The starting design is a nanobody (VHH) modelled against chemotaxis protein CheR from Holophagaceae. Every structure here is computed, and each effect on binding comes from a calculation rather than an experiment.

Target sequence: MAYTSFFRDTDALNAIGEIVIPAVAHWRSIRVWDAGCATGEEAFTLAIVFASKLRPFPFRNLDILATDYEESSFPQFGEQIRGGRYSRKDVFWVPQEHRDAYFEATADPEVFQVATEIRDRVRYLQHDLLTFVPPETGQGLIVCKNVIMHFQPEDQVRVLEMFHECLVPGGYLAMDGNQELPRALAGRFLQVEPGVPLFRKPGA

Starting binder sequence: QVQLQESGGGLVQAGGSLRLSCAVSGISSIIEIMYWYRQAPGKQRELVAIINKDGESRYADSAKGRFTISRDNTKNTVYLQMDNLKPEDTAVYYCNADFDSRDYWGQGTQVTVSS

Folding the sequences together gives this model.
């Protein structure tokens, strides 16, 4: 099982905040696909980053679809994400200003809950990327980190082709640092800045 | 059997520095997240700093700018460099790790900062 935490990979989050969010802030529907969401820390981190950069009305247009294959060996990701409850250790990863703004105390002093306004932006769906059938289309941002490196090279290409088709023109794909796109996708995506694992689908 | 052993504590004057170490034994794999806690007399134990296997770290407000957590994955050891120490930093410092769904603690090392 891949490890995840709140606010992992600060460079990628900063790029999303400075480049993606301004580009989509005026959209009437801001669709985000978090592919490989595990227990939800990444999906909620994305929602928090959007909340910190958007005014309340545009923020309500955000819809994050969090998906994972959810192998049978571990907890129900959907129930974890709907509850949004995390330990003090989990929440310690969150910058203090965001902890104060977007988490609520519970009756248990060692457990914190993601604020309702944040939880309302995130939906969970169990989905297998290796079906090569997208759960939904029209995405403005796809985030897929610590997932496709475990696939065979030909399957990686097919998943990335699916992502390309799922993105609206001008939409973004965020992946792992240092991961380069396969040559089969040359010209399909433009790297936004050198060394930043953020790519844009041309045409907007 | 997994064991955590802290060292490096002691008596130091205010403004001084100490470096704590925590050696992990009884495990062949890299521990994902290592923690430093402290407990002052009459206080609840508090989380001071965390670090993951990739070197990303976070600090309690009371430690920011003065303490640095680091790790050496080849030695399975985590460190806490404590600079500009204050009397309120006086506490027993504990190393902690989660591994294989279990919570492991060291026995602690005393840090005493005199005025």
């Amino acid at each position: 099982m891949a490890y995840t935490s709140f606010f992992r990979d600060t460079d990628a989050l900063n790029a999303i905040g400075e480049i993606v969010i301004p580009a989509v802030a005026h959209w009437r529907s801001i669709r985000v696909w978090d592919a490989g969401c595990a227990t939800g820390e990444e999906a909620f981190t994305l929602a928090i980053v959007f909340a910190s950069k958007l005014r309340p009305f545009p923020f309500r247009n955000l819809d994050i679809l969090a998906t994972d294959y959810e192998e049978s060996s571990f907890p129900q990701f959907g129930e974890q994400i709907r509850g949004g409850r995390y330990s003090r250790k989990d929440v310690f990863w969150v910058p203090q200003e965001h902890r104060d703004a977007y988490f609520e105390a519970t009756a248990d002093p060692e457990v914190f809950q993601v604020a309702t306004e944040i939880r309302d932006r995130v939906r969970y769906l169990q989905h297998d990327l290796l079906t090569f059938v997208p759960p939904e289309t029209g995405q403005g941002l796809i985030v897929c980190k610590n997932v496709i490196m475990h696939f065979q090279p030909e399957d990686q290409v097919r998943v990335l082709e699916m992502f390309h088709e799922c993105l609206v023109p001008g939409g973004y794909l965020a992946m792992d640092g240092n991961q380069e796109l396969p040559r089969a996708l040359a010209g399909r995506f433009l790297q936004v800045e050198p060394g930043v694992p953020l790519f844009r689908k041309p045409g907007a | 059997q997994v064991q955590l052993q802290e060292s490096g504590g002691g008596l130091v004057q205010a403004g001084g520095s100490l470096r704590l170490s925590c050696a992990v034994s009884g495990i062949s794999s890299i521990i994902e997240i290592m923690y430093w806690y402290r407990q002052a007399p009459g206080k609840q134990r508090e989380l001071v700093a965390i670090i993951n296997k990739d070197g990303e770290s976070r600090y309690a407000d009371s430690a920011k700018g003065r303490f640095t957590i680091s790790r050496d994955n080849t030695k399975n050891t985590v460190y806490l460099q404590m600079d500009n120490l204050k009397p309120e930093d006086t506490a027993v410092y504990y190393c902690n790790a989660d591994f294989d769904s279990r919570d492991y603690w060291g026995q602690g090392t005393q840090v005493t900062v005199s005025s």

Numbering is sequential along each chain, not by an antibody scheme. The binder's Ile33, Leu47, Ile50, Asn52 and Ala60 cover an aromatic patch formed by target Tyr3, Phe92 and Trp93. Binder Arg58 lies against Phe92 and Trp93 and hydrogen-bonds to the backbone of target Phe7 and Trp93. Nearby, binder Asp54 pairs with target Arg8, and Glu56 bonds to the backbone of target Asp9. Target Lys89 rests against the binder's Tyr35 and Tyr37, with a hydrogen bond to Asn96 and salt bridges to Asp98 and Asp103. Each variant is built on, and compared with, the best design so far.

Variant p.Ile50Thr+p.Asp103Arg shows a large predicted loss in affinity. No reliable pose emerges. Threonine offers target Phe92 and Trp93 less hydrophobic surface, while arginine in CDR3 puts a positive charge where aspartate paired with target Lys89. Either could be responsible.

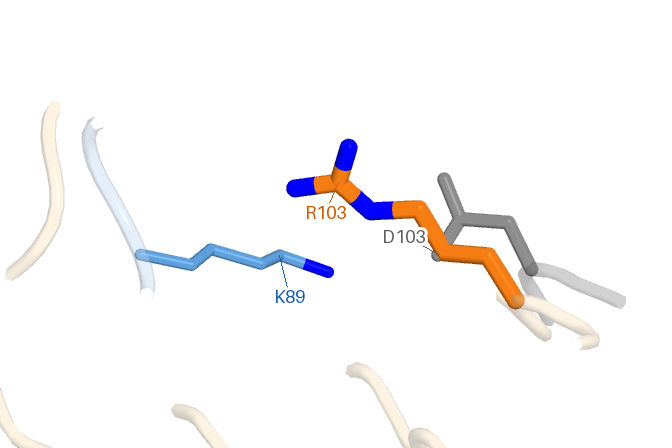
p.Asp103Arg near target Lys89, laid onto the earlier pose, with the old side chain gray, the new one orange and target residues blue. Only one of the repeated predictions is pictured each time, with dashes for its possible hydrogen bonds; a bond that most other predictions lack is treated as absent in the text.

If p.Ile33Val+p.Asn52Ala is introduced, binding is predicted to improve. Both smaller side chains still touch target Trp93, although position 33 in CDR1 loses Tyr3. Binder Glu56 gains packing against Trp93 and Arg8, and a salt bridge to the latter. Trimming may let CDR2 settle more closely. Both replacements are carried forward.

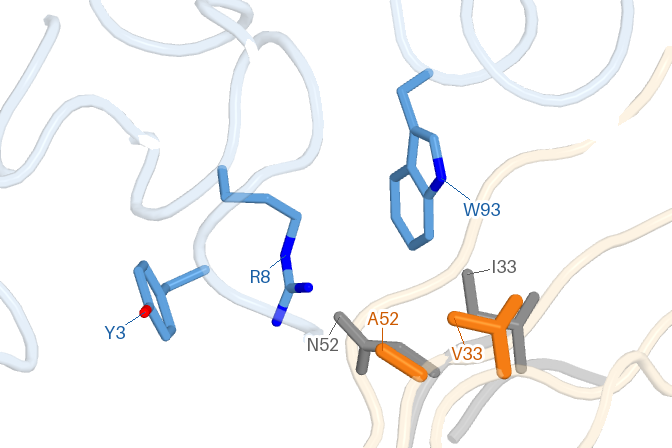
p.Ile33Val+p.Asn52Ala with target Tyr3, Arg8 and Trp93.

p.Tyr35Gln+p.Ile50Met seems to diminish computed affinity sharply. The model cannot place the binder with confidence. Glutamine removes the ring that lay against target Lys89, and flexible methionine may fit Phe92 and Trp93 less snugly than branched isoleucine.

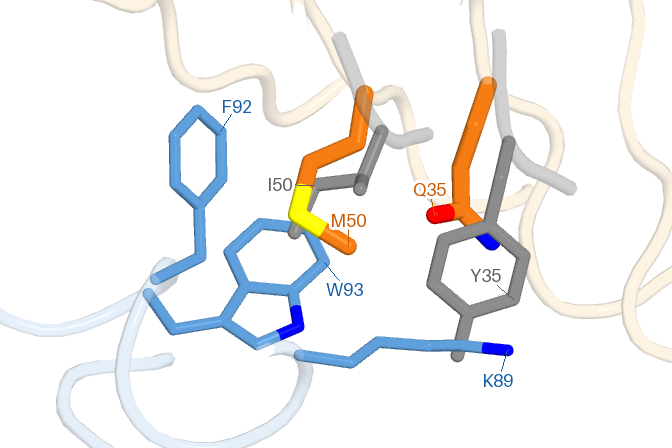
p.Tyr35Gln+p.Ile50Met with target Lys89, Phe92 and Trp93.

Variant p.Ala52Ser+p.Asp98Tyr gives a predicted loss in affinity. The binder adopts a different pose, in which Ser52 has no steady contact and Tyr98 lies against target Gly170 and Arg200, bonding to the Gly170 backbone. Losing the salt bridge from position 98 to Lys89 plausibly loosens the original arrangement.

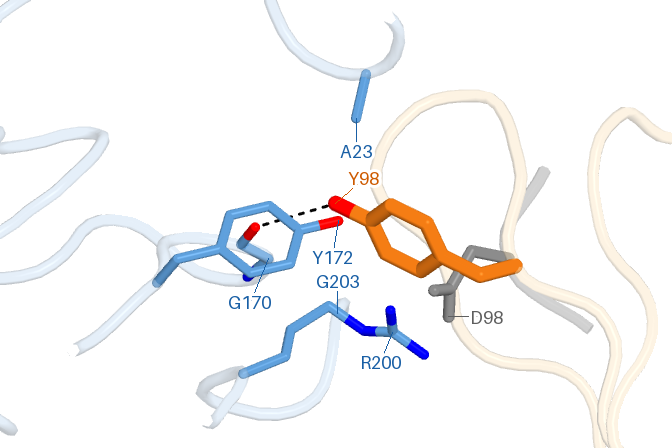
p.Asp98Tyr with target Gly170, Tyr172 and Arg200, the old binder laid onto the new pose.

With p.Glu32Ile+p.Lys53Ile+p.Asp103Glu introduced, binding is expected to improve. Position 32 in CDR1, previously without a steady partner, now packs against target Tyr3. Position 53 still lacks one, Glu103 preserves the salt bridge to Lys89, and binder Glu56 loses Arg8. The added hydrophobic contact is a plausible but unisolated cause. All these replacements are retained.

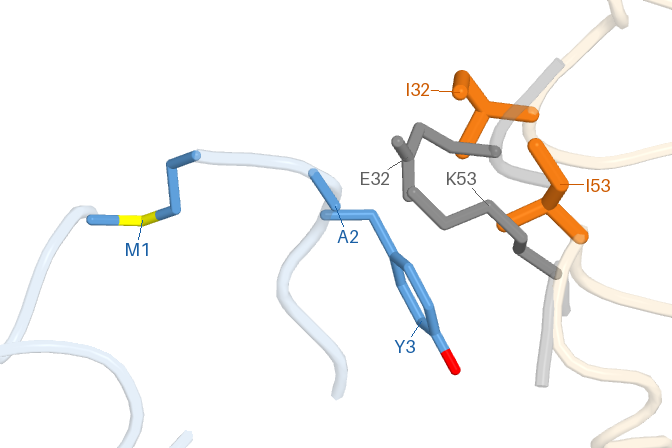
p.Glu32Ile+p.Lys53Ile with target Met1, Ala2 and Tyr3.

p.Ser57Tyr+p.Arg58Pro appears to reduce predicted affinity greatly. No dependable pose is found. In CDR2, Ser57 only grazed target Trp93, whereas Arg58 supplied both packing and hydrogen bonds. Proline cannot reproduce those bonds and may also distort the strand.

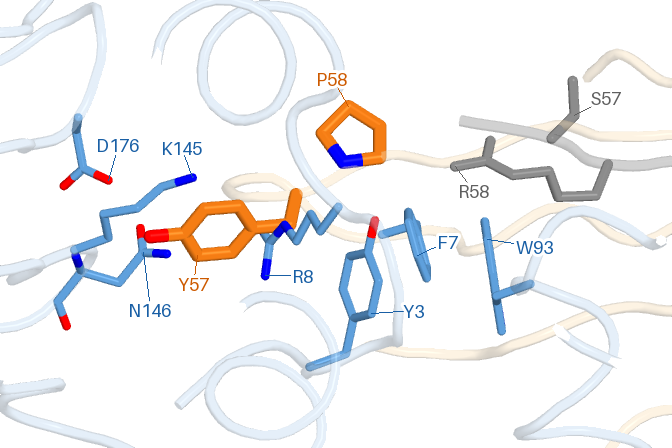
p.Ser57Tyr+p.Arg58Pro laid onto the earlier pose, with target residues including Phe7, Arg8 and Trp93.

Variant p.Ser57Leu+p.Arg58Leu shows a large computed loss in affinity. Its placement is uncertain. Leucine at 58 could in principle cover target Phe92 and Trp93, but its side chain offers no donor to the target backbone, suggesting that hydrophobicity alone is insufficient.

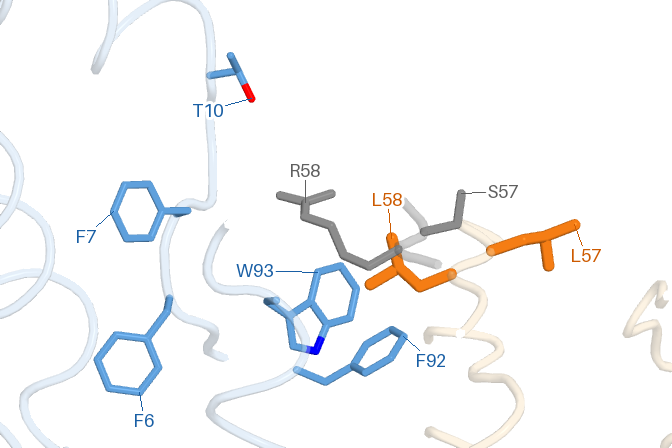
p.Ser57Leu+p.Arg58Leu with target Phe7, Phe92 and Trp93.

If p.Glu56Asp+p.Arg58Lys+p.Ser101Asp is introduced, binding is predicted to weaken. Asp56 still touches target Trp93, position 101 remains without a steady contact, and binder Ile53 gains target Met1. Lys58 keeps the aromatic packing but loses the backbone hydrogen bonds, probably because its amine lacks the spread of donors in arginine's guanidinium group.

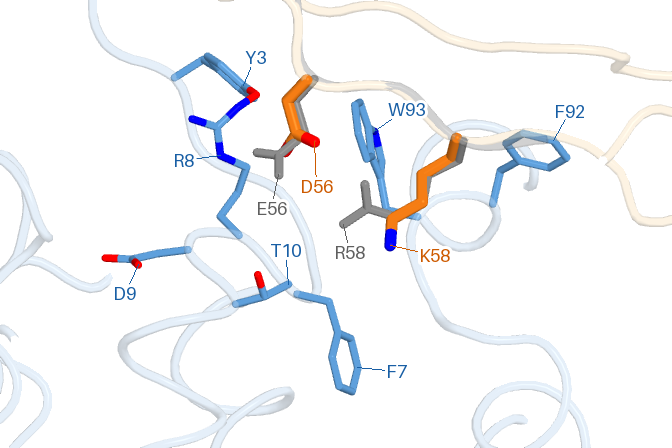
p.Glu56Asp+p.Arg58Lys with target Phe7, Arg8, Phe92 and Trp93.

p.Tyr35Lys+p.Ile50Leu seems to lower modelled affinity severely. The complex has no trustworthy pose. Lysine puts a like charge where tyrosine supported target Lys89, and leucine shifts the branch point of the side chain facing Phe92 and Trp93.

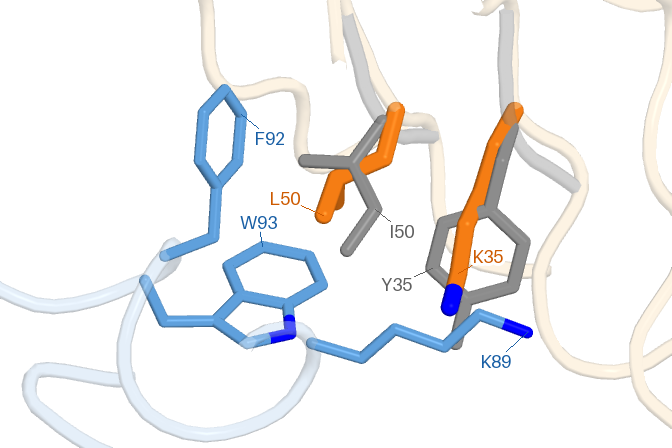
p.Tyr35Lys+p.Ile50Leu laid onto the earlier pose, with target Lys89, Phe92 and Trp93.

Variant p.Ile32Trp+p.Arg58Val gives a large predicted drop in affinity. The binder again cannot be placed reliably. Valine lacks arginine's reach and donors, and tryptophan may be too bulky where Ile32 met target Tyr3, though its own effect is unresolved.

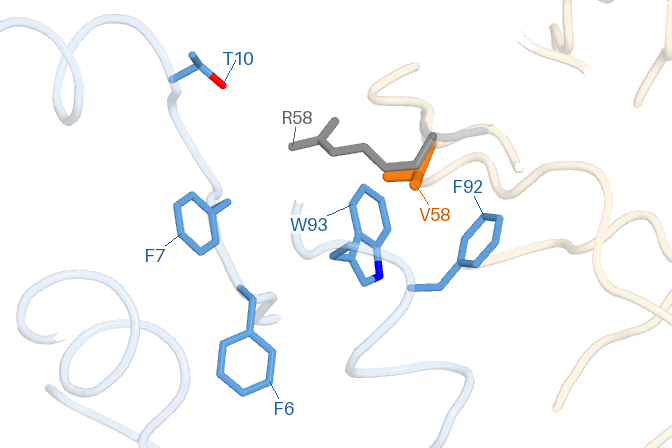
p.Arg58Val laid onto the earlier pose, with target Phe7, Phe92 and Trp93.

When p.Ser57Glu+p.Arg58His is introduced, binding is expected to weaken greatly. No clear pose results. Histidine can donate hydrogen bonds, but it is shorter than arginine and probably cannot span the same target backbone sites. Glu57 also adds charge near target Trp93.

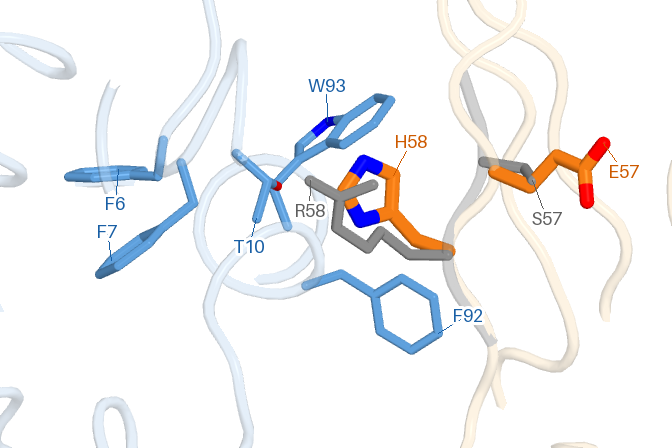
p.Ser57Glu+p.Arg58His laid onto the earlier pose, with target Phe7, Phe92 and Trp93.

p.Ile50Val+p.Asn96Ile appears to diminish predicted affinity steeply. Val50 still packs against target Phe92 and Trp93, and binder Glu56 regains its salt bridge and packing with Arg8. In CDR3, however, Ile96 loses asparagine's hydrogen bond to Lys89. Depriving that charged group of a polar partner may be costly, although valine's smaller size could contribute.

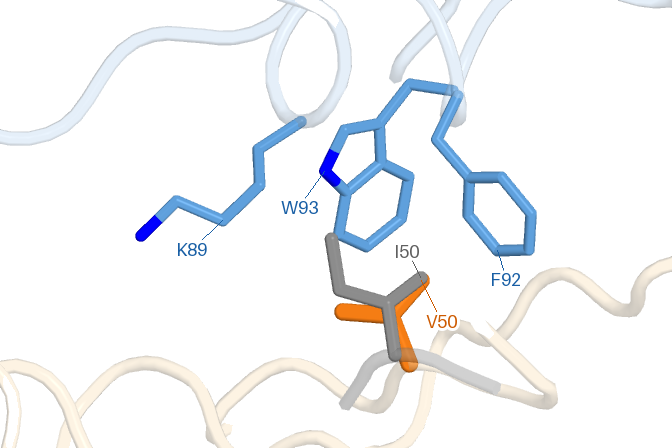
p.Ile50Val with target Lys89, Phe92 and Trp93.

Variant p.Val33Phe+p.Glu56Asp shows a predicted gain in affinity. Val33 was by now only brushing target Trp93, whereas Phe33 packs against both Tyr3 and Trp93. Asp56 keeps glutamate's contact with Trp93. The contacts suggest that the new ring fills space between the target's aromatics. Both replacements enter the best design so far.

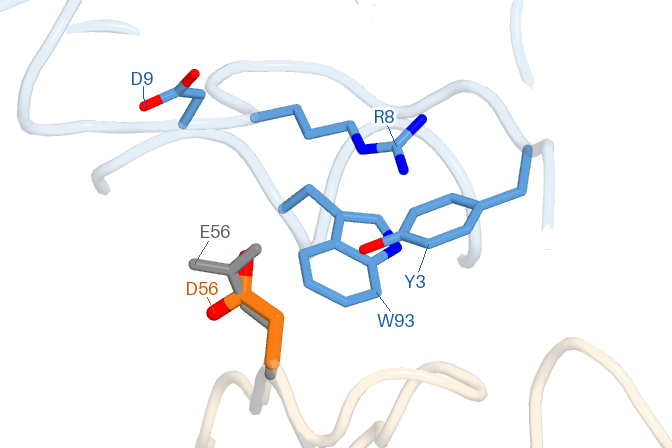
p.Glu56Asp with target Tyr3, Arg8, Asp9 and Trp93.

If p.Ser29Val+p.Arg58Lys+p.Phe99Tyr is introduced, binding is predicted to weaken greatly. No convincing pose is obtained. Neither Ser29 nor Phe99 had a steady target contact, which points to the loss of Arg58, though indirect effects on the loops remain possible.

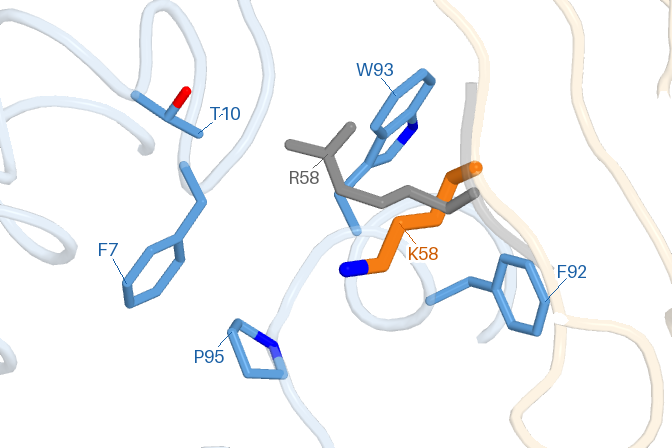
p.Arg58Lys with target Phe7, Thr10, Phe92 and Trp93.

p.Ile31Pro+p.Arg58Lys+p.Phe99Tyr seems to diminish computed affinity. Positions 31 and 99 have no steady partner before or after, while Lys58 packs against target Phe92 and Trp93 without arginine's backbone bonds. The contacts do not explain why this loss is milder than the preceding one.

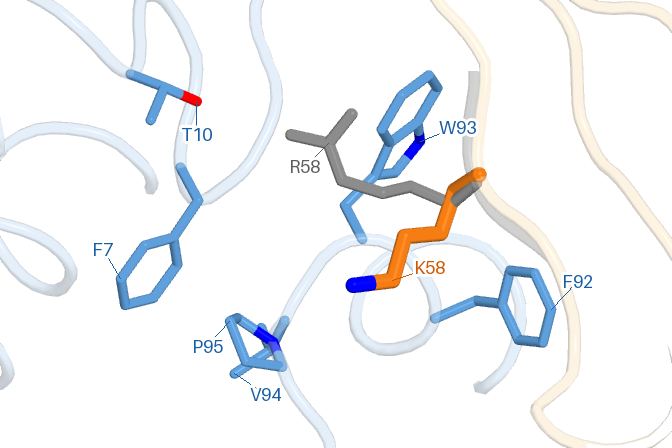
p.Arg58Lys with target Phe7, Phe92, Trp93 and Val94.

Variant p.Ala52Pro+p.Ile53Val+p.Tyr59Ala gives a predicted loss in affinity. Pro52 keeps alanine's contacts with target Tyr3 and Trp93, and position 59 still only skims Phe92. Ile53 had come to pack against Met1 and Tyr3, but valine reaches only Met1. Binder Asp56 loses Trp93, and Arg58 loses its bond to the Trp93 backbone, suggesting a shift in CDR2.

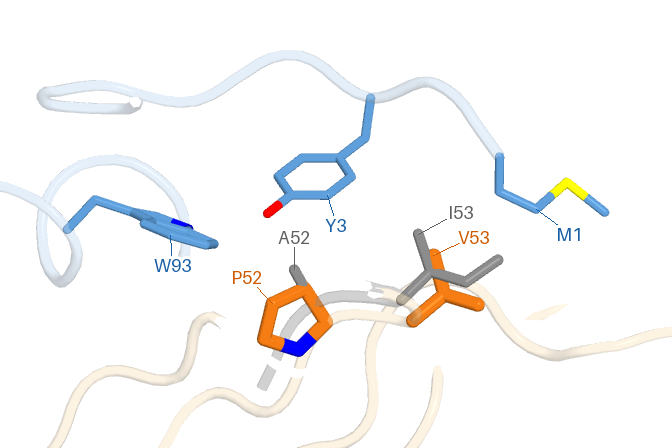
p.Ala52Pro+p.Ile53Val with target Met1, Tyr3 and Trp93.

The best design overall differs from the start by p.Glu32Ile+p.Ile33Phe+p.Asn52Ala+p.Lys53Ile+p.Glu56Asp+p.Asp103Glu. Its predicted binding is far better, and its interface is modelled with confidence.

Final binder sequence: QVQLQESGGGLVQAGGSLRLSCAVSGISSIIIFMYWYRQAPGKQRELVAIIAIDGDSRYADSAKGRFTISRDNTKNTVYLQMDNLKPEDTAVYYCNADFDSREYWGQGTQVTVSS

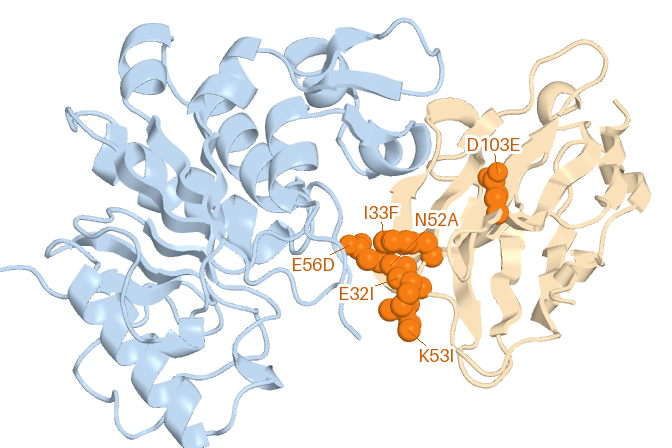
The whole final complex, with the target pale blue, the binder pale orange and side chains that differ from the start as orange spheres.

The predictions favor a binder that covers the target's aromatic patch while surrounding Lys89 with complementary groups, although no replacement was tested alone. At the target's N-terminus, binder Ile32 and Ile53 provide hydrophobic cover for Met1 and Tyr3, and Asp54 hydrogen-bonds to Tyr3. Aromatic Phe33 and small Ala52 meet Tyr3 and Trp93, with Asp56 also against Trp93. Leu47, Ile50 and Ala60 cover Phe92. Position 58 favors arginine, which combines aromatic packing with hydrogen bonds to the Phe7 and Trp93 backbone. Target Lys89 is best served by tyrosines at binder positions 35 and 37, a polar acceptor at 96 and acids at 98 and 103.

The predictions disfavor positive charge near Lys89 and removal of its partners. They also argue against replacing Arg58, even with lysine. Every variant altering Ile50 fares far worse too, but each also changes a partner of Lys89, so the need for isoleucine itself is less certain.